# Residue-level determinants of a nanobody interface with a Vibrio hibernation-promoting factor

The target was the ribosome hibernation-promoting factor (HPF/YfiA family) from Vibrio, or possibly one domain of it.

Target sequence: MKVSITGKNIDITSAIRTHIESKFKKLEKWQVDIISCQAVFSEEPNKQKKFEAVIKVPKGQLVASSMHEDLYAAVNDVEHKLERQLNKLRHKPAARRAEKFEVEETE

Starting nanobody sequence: QVQLAETGGGLVQPGGARTLSCAASESISRFNILGWYRQAPGKPRELVAEITSGGTTFYGDSLKGRFTISRDNAANTVNLQMNNLAPEDTALYYCNALLFEGGGAYDYWGQGTQVTVSS

Folding the sequences together gives this model.
Amino acid sequence: MKVSITGKNIDITSAIRTHIESKFKKLEKWQVDIISCQAVFSEEPNKQKKFEAVIKVPKGQLVASSMHEDLYAAVNDVEHKLERQLNKLRHKPAARRAEKFEVEETE
Amino acid sequence: QVQLAETGGGLVQPGGARTLSCAASESISRFNILGWYRQAPGKPRELVAEITSGGTTFYGDSLKGRFTISRDNAANTVNLQMNNLAPEDTALYYCNALLFEGGGAYDYWGQGTQVTVSS
């Protein structure tokens, strides 16, 4: 899966990009139409890396973030959070998703 | 409040070219990812192109090679160059801007500009 990735004060290496794309490929198993995947990495104080991602789907978007000293762990955590949201979306049959994302109001 | 305004749509002949432009009410350098999406009648919205704040571009699978996204910081616009247009490119084209700020994700959309490809 291709992910549009940018960094704030951090270079996105090919190794990091490959890791993100490999982990996010797992999201395809939920058979939800994914319009786009967008992600931002930022360097934060105290050696922390913040990874934030948005998955756009036909009737809304899913958002997750994580902060960790290990940038690969932050990516893994975000992927897991998005996977749980996709699972919830799949189990929510034809009822209109009146509110956009279950996590849009997350801090 | 961020506002996005698309221009450049209209009627074009098959094989033709067109440039779409998206003006933002705030500096486009503020946004993490800027992009163009499109929706044809009876079809789901699809990604056309994205450009990150670092200048990296990404294109939808079926659009590679014919379309080019760029940004013009001086004009404060995000542009989509479309070449060799065909009837299947007929759609409403939307500008999109994504901002992560203050622990939230903010996703802004324009109203769209229609591109119609017909003989």

Both the structures and the binding outcomes described here were computed from models, not measured, so every effect on binding is a prediction.

## The base of CDR3 and the CDR2 strand contact

The first candidate carried the mutation N96Y, at the start of CDR3 (binder and target residues are both numbered sequentially along their chains). In the starting design, N96 made only slight contact with the target's Q38 and K56. The interface with the target after N96Y was predicted to be far less stable, and the starting design was retained. The model gave no dependable placement for the new tyrosine, so its contacts could not be read. Tyrosine is much larger than asparagine, and a likely reason is that this spot had little room for the added bulk.

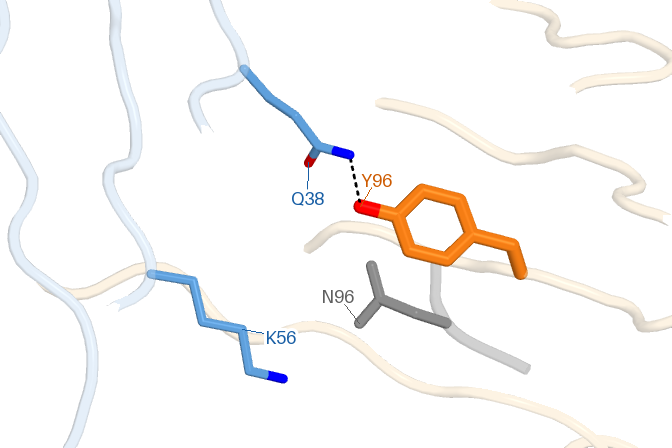
Close-up of N96Y with the target's Q38 and K56; the old side chain is gray, the new one orange and the target's residues blue. The close-ups each come from a single predicted structure, whose polar contacts are dashed; some don't hold up in repeat predictions, and the text doesn't count them.

The next candidate tested T52I in CDR2. T52 rested against the target's T6, on a strand. Computationally, the binder carrying T52I bound far less favorably than the best design so far, which stayed unchanged. Again the pose was too uncertain to assign contacts to I52. Isoleucine is bulkier than threonine and lacks its hydroxyl group; either difference may have mattered beside a polar residue such as T6.

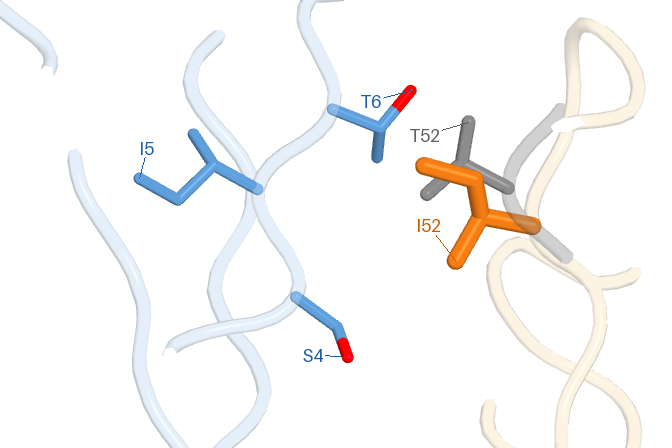
Close-up of T52I with the target's S4, I5 and T6.

D107E returned to CDR3, near its end. D107 formed a salt bridge with the target's K56 and also lay against Q61. With D107E in place, the binder's engagement with the target was predicted to be severely impaired, and the mutation was not kept. No reliable pose emerged for E107. Because glutamate carries the same negative charge as aspartate, charge alone cannot account for the loss. The longer side chain is the more probable cause.

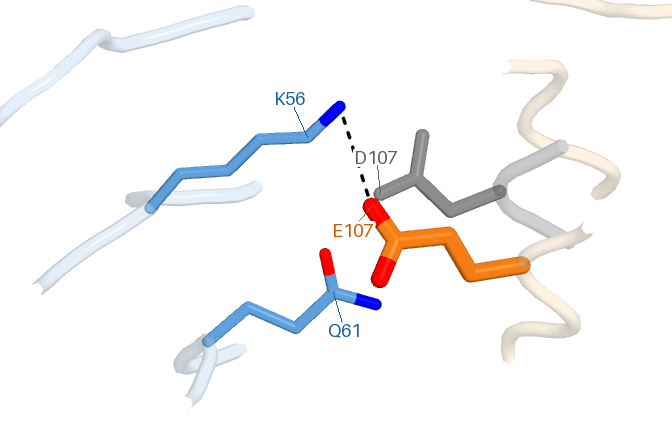
Close-up of D107E with the target's K56 and Q61.

## The CDR1 edge and the glycine-rich CDR3 tip

N32E was made in CDR1, where N32 sat against the target's V40. The thing to know about N32E is that it was predicted to weaken the interaction with the target, and the best design so far remained the starting one. This happened even though E32 kept its contact with V40, reached T6 and K8 as well, and formed a salt bridge with K8. The contacts therefore do not explain the result. One possibility is that placing the longer, charged side chain cost more than the new salt bridge returned.

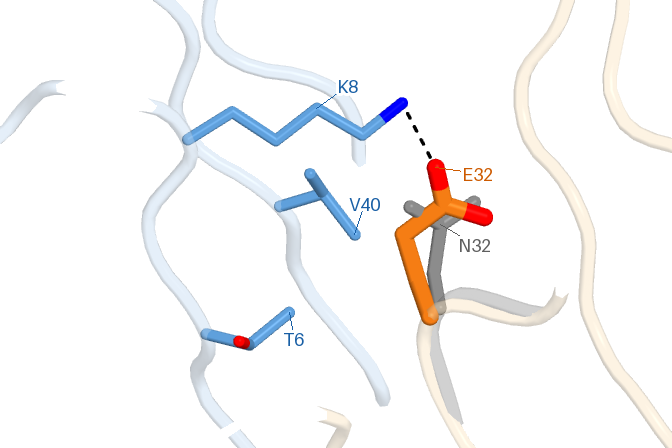
Close-up of N32E with the target's T6, K8 and V40.

G103Y changed the run of glycines at the tip of CDR3. G103 had no lasting contact with the target. The interface after G103Y was predicted to be less stable than that of the best design so far, and the glycine stayed. Y103 made only a marginal contact with the target's K50, while the backbone of the neighboring G102 gained a hydrogen bond to the same lysine. These additions do not account for the poorer outcome; replacing the smallest residue with a large aromatic one may have disturbed the loop.

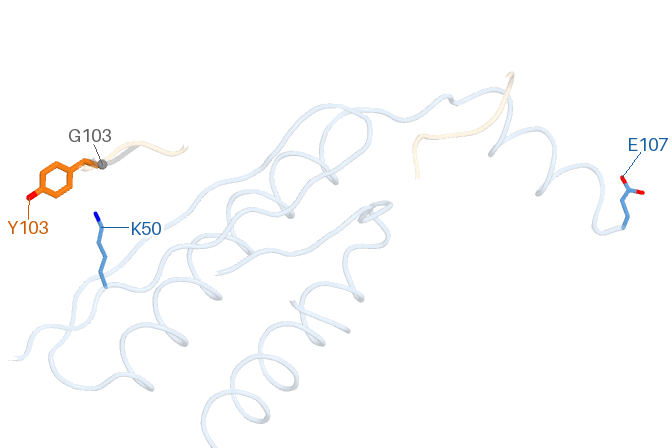
Close-up of G103Y with the target's K50 and E107.

## The CDR2 flank near the target's N-terminus

F58N was placed on the outer part of CDR2. The original F58, a large aromatic residue, made only glancing contact with the target's S4. Computationally, the binder carrying F58N bound more favorably than the best design so far, and it became the new reference. N58 formed a hydrogen bond to S4. Elsewhere, the binder's E50 came to rest against S4 and its D61 formed a salt bridge with the target's K2. A polar side chain probably suited the polar S4 better than phenylalanine did, although the shares of the direct and indirect changes cannot be separated.

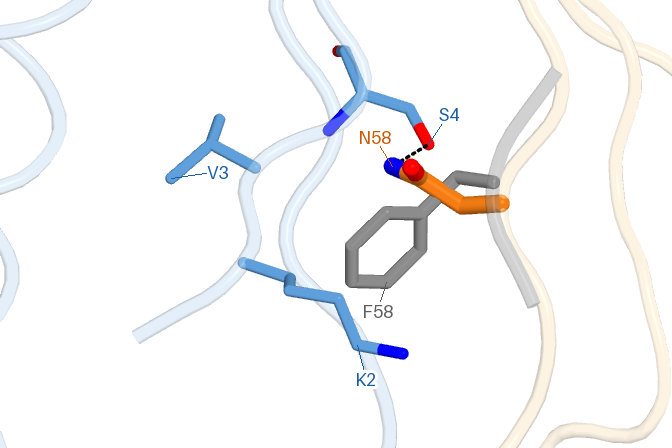
Close-up of F58N with the target's K2, V3 and S4.

## The hydrophobic center of CDR3

L98Y was built on the design carrying N58. L98 was packed against the target's Q38 and V54. If the binder took on L98Y, its engagement with the target was predicted to be greatly impaired, so leucine was retained. The model did not settle on a trustworthy pose for Y98. Tyrosine is larger than leucine and brings a polar hydroxyl group, which may have been a poor match for a site partly lined by a valine.

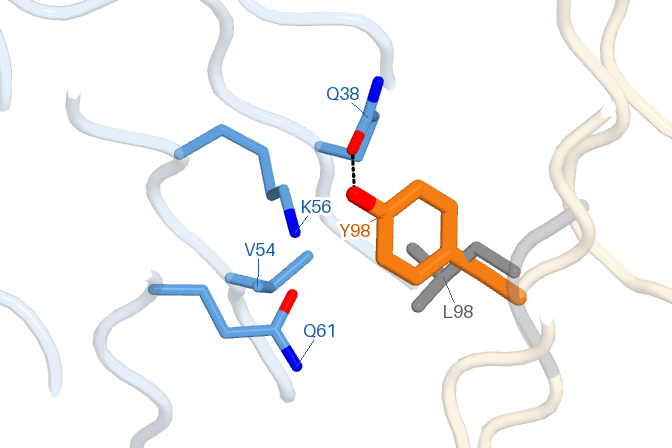
Close-up of L98Y with the target's Q38, V54, K56 and Q61.

F100L altered the aromatic residue farther along the loop. F100 covered the target's V40, E52, A53 and V54, and its backbone formed a hydrogen bond to K8. The thing to know about F100L is that it was predicted to weaken the interaction with the target, and the phenylalanine remained. L100 kept the backbone hydrogen bond and the contacts with V40 and E52, but lost those with A53 and V54. The D61 salt bridge with K2 also disappeared. The smaller leucine probably covered less of the nonpolar surface.

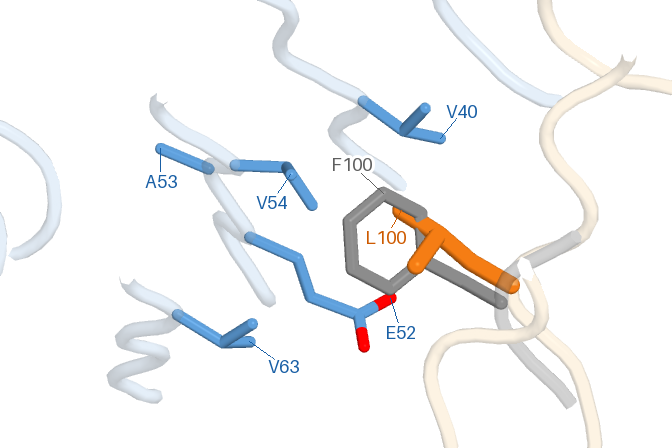
Close-up of F100L with the target's V40, E52, A53, V54 and V63.

F100H tested a different ring at the same position, starting from the same F100 contacts. The interface after F100H was predicted to be far less stable, and the best design so far was again unchanged. H100 still lay against V40 and E52 and gained a hydrogen bond to E52, but the contacts with A53 and V54 were gone, as was the backbone hydrogen bond to K8. The binder's A105 also lost its contact with V63. Histidine is aromatic but more polar than phenylalanine, so its hydrogen bond probably did not repay the lost nonpolar contact.

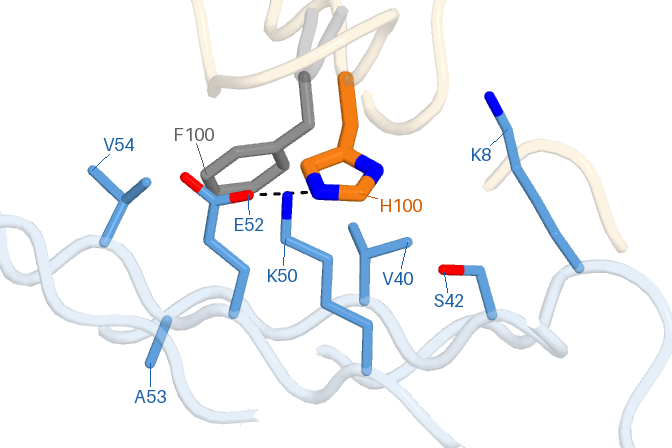
Close-up of F100H with the target's K8, V40, S42, K50, E52, A53 and V54.

A105P lay closer to the end of CDR3. A105 was a small nonpolar residue touching the target's V63. Computationally, the binder carrying A105P bound more favorably than the best design so far, and the proline was carried forward. P105 kept V63 and added V54. In the same model, E50 no longer rested against S4, and the D61 salt bridge with K2 was absent. Proline's larger nonpolar surface suited the two valines, and this gain plausibly outweighed the losses near K2 and S4.

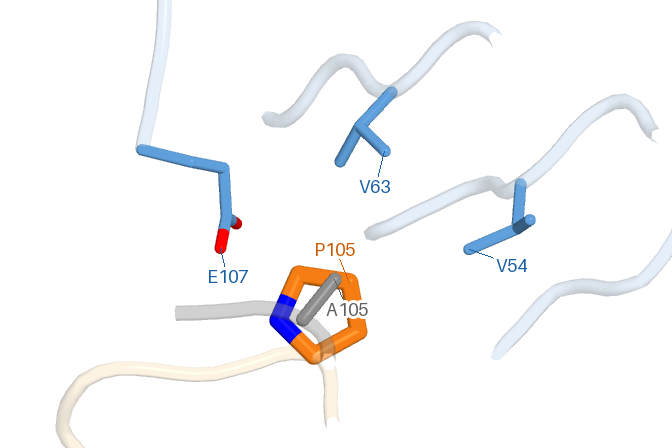
Close-up of A105P with the target's V54, V63 and E107.

## The CDR2 flank revisited

N58Q was made on the design now carrying N58 and P105. In that model, N58 lay against the target's K2. With N58Q, the binder's engagement with the target was predicted to be preserved at about the same level, and N58 was kept. Q58 touched both K2 and S4, while E50 shifted its packing from Q38 to S4. Glutamine has the same amide group as asparagine on a longer chain, which fits the small net effect.

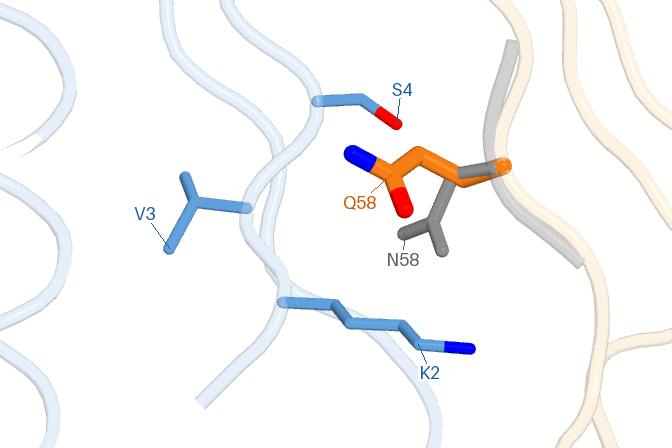
Close-up of N58Q with the target's K2, V3 and S4.

T56S concerned a CDR2 residue that only grazed the target's R17. The thing to know about T56S is that it was predicted to leave the interaction with the target much as it was, and the best design so far did not change. S56 made the same faint contact with R17. Serine keeps threonine's hydroxyl group and loses only a methyl group, a minor change at the margin of the interface.

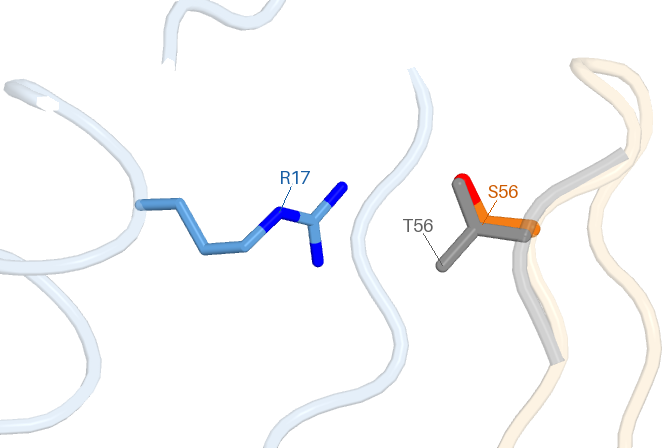
Close-up of T56S with the target's R17.

N58M put a nonpolar side chain at position 58, where N58 rested against K2. The interface after N58M was predicted to be about as stable as before, and asparagine stayed in place. M58 kept K2 and added the target's V3. Methionine's nonpolar chain could plausibly use the valine, which may have offset the loss of the amide.

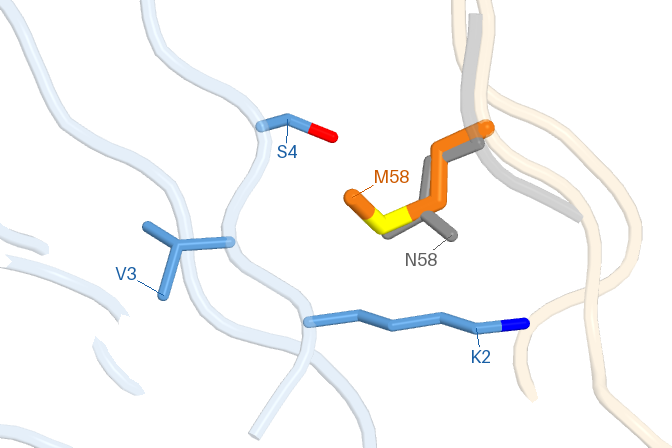
Close-up of N58M with the target's K2, V3 and S4.

## CDR3 side chains facing the target's strands

L98E introduced a negative charge where L98 packed against Q38 and V54. Computationally, the binder carrying L98E bound far less favorably than the best design so far, and leucine was kept. No dependable pose was available, so E98 could not be assigned contacts. A charged side chain was probably costly at a site where leucine had met the nonpolar V54.

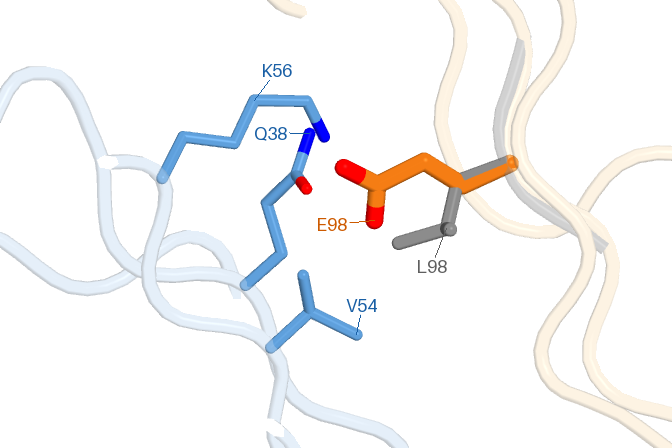
Close-up of L98E, laid onto the earlier design's pose, with the target's Q38, V54 and K56.

P105R replaced the proline that touched V54 and V63. If the binder took on P105R, its engagement with the target was predicted to be greatly impaired, and P105 remained. The position of R105 could not be modeled with confidence. Arginine is long and positively charged, a likely mismatch for the two valines.

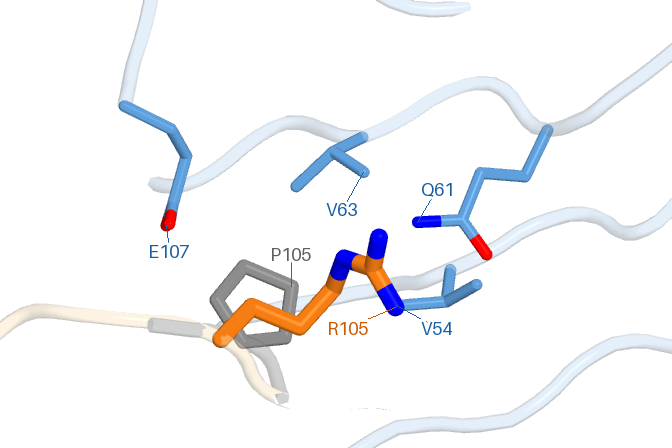
Close-up of P105R, laid onto the earlier design's pose, with the target's V54, Q61, V63 and E107.

G104I affected the glycine just before P105, which had no steady contact with the target. The thing to know about G104I is that it was predicted to leave the strength of the interaction about the same, so the glycine was kept. I104 made no lasting contact either, although P105 lost its contact with V54. The side chain probably pointed away from any surface it could use.

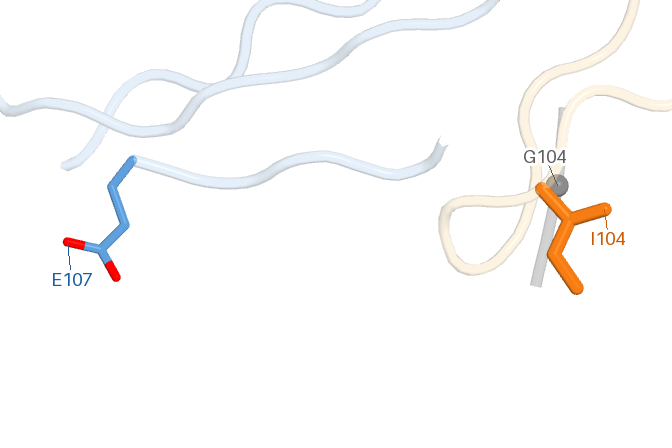
Close-up of G104I with the target's E107.

## The strand-facing residues of CDR2 and CDR1

T52D returned to the CDR2 position that now touched both S4 and T6. The interface after T52D was predicted to be far less stable, and threonine was retained. D52 kept T6 but lost S4. The added negative charge probably suited these neutral residues poorly.

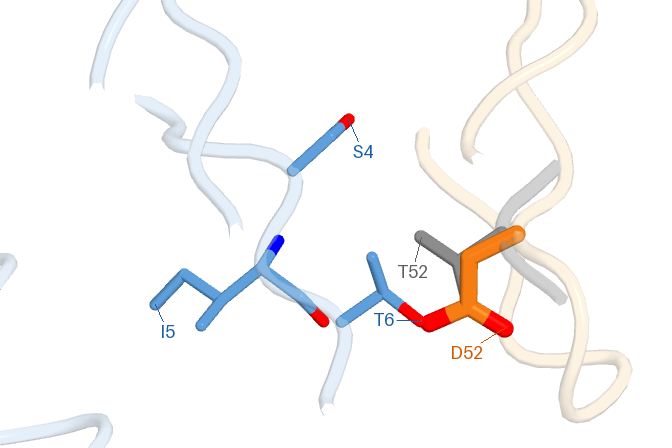
Close-up of T52D with the target's S4, I5 and T6.

I33L exchanged one nonpolar CDR1 residue for another of the same size. I33 was packed against S4 and Q38. Computationally, the binder carrying I33L bound far less favorably than the best design so far, and isoleucine stayed. L33 touched the same residues, while E50 moved its packing from Q38 to S4. That shift also accompanied N58Q, which had little predicted effect, so it does not explain the loss. The different branching of the two side chains may matter here, but the contacts do not show how.

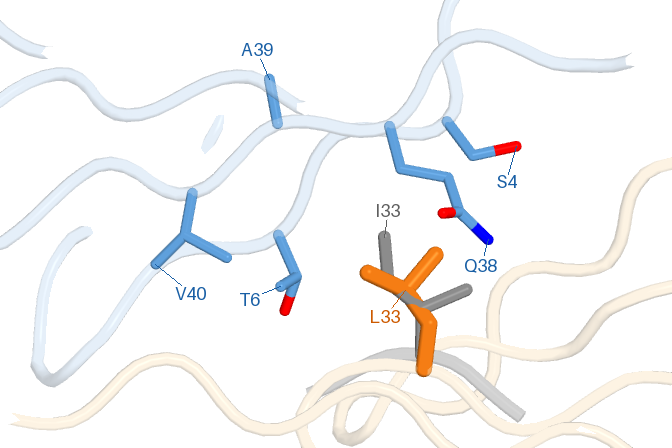
Close-up of I33L with the target's S4, T6, Q38, A39 and V40.

N32D revisited the CDR1 residue resting on V40. With N32D, the binder's engagement with the target was predicted to be enhanced, and the mutation was adopted. D32 kept V40 and formed a salt bridge with K8. N32E had also gained that salt bridge yet was predicted to be worse, so opposite charge was not sufficient. The shorter acid probably met the lysine at less cost, although the two were tested in different backgrounds.

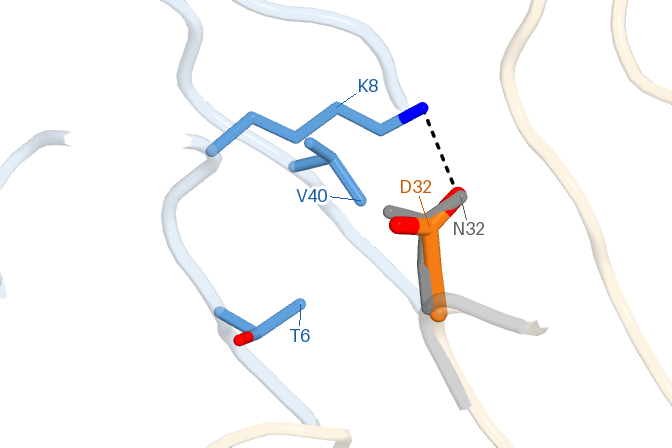
Close-up of N32D with the target's T6, K8 and V40.

The best design overall was therefore the one combining F58N, A105P and N32D, predicted to bind far better than the starting nanobody.

Final nanobody sequence: QVQLAETGGGLVQPGGARTLSCAASESISRFDILGWYRQAPGKPRELVAEITSGGTTNYGDSLKGRFTISRDNAANTVNLQMNNLAPEDTALYYCNALLFEGGGPYDYWGQGTQVTVSS

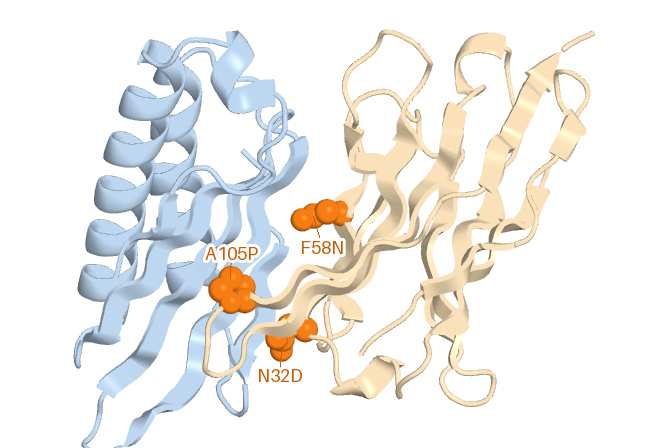
The whole final complex, with the target in pale blue, the binder in pale orange and the side chains that differ from the start as orange spheres.

## What this target wants from a binder

The predictions favored a nonpolar CDR3 center flanked by well-placed polar and charged contacts. At position 98, leucine served V54 and Q38, whereas tyrosine and glutamate were both strongly disfavored. At position 100, phenylalanine was preferred over leucine and, by a wider margin, over histidine, which points to a side chain that is both broad and nonpolar. Position 105 favored compact nonpolar residues facing V54 and V63, with proline ahead of alanine and arginine to be avoided.

The charged contacts appeared sensitive to length as well as sign. Aspartate was favored at position 107 opposite K56 and at position 32 opposite K8, and glutamate did worse at both. In CDR2, T52 met S4 and T6 best as a small, neutral, hydroxyl-bearing residue; neither isoleucine nor aspartate replaced it well. I33 was better left alone, though the reason remains unclear.

Other positions were more forgiving. At position 58, asparagine improved on phenylalanine, and glutamine and methionine performed similarly to asparagine, so avoiding the bulky aromatic ring seemed to matter more than any single replacement. Changes at T56 and G104 had little predicted effect. Large aromatic residues at positions 96 and 103 are best avoided, although each rests on a single substitution.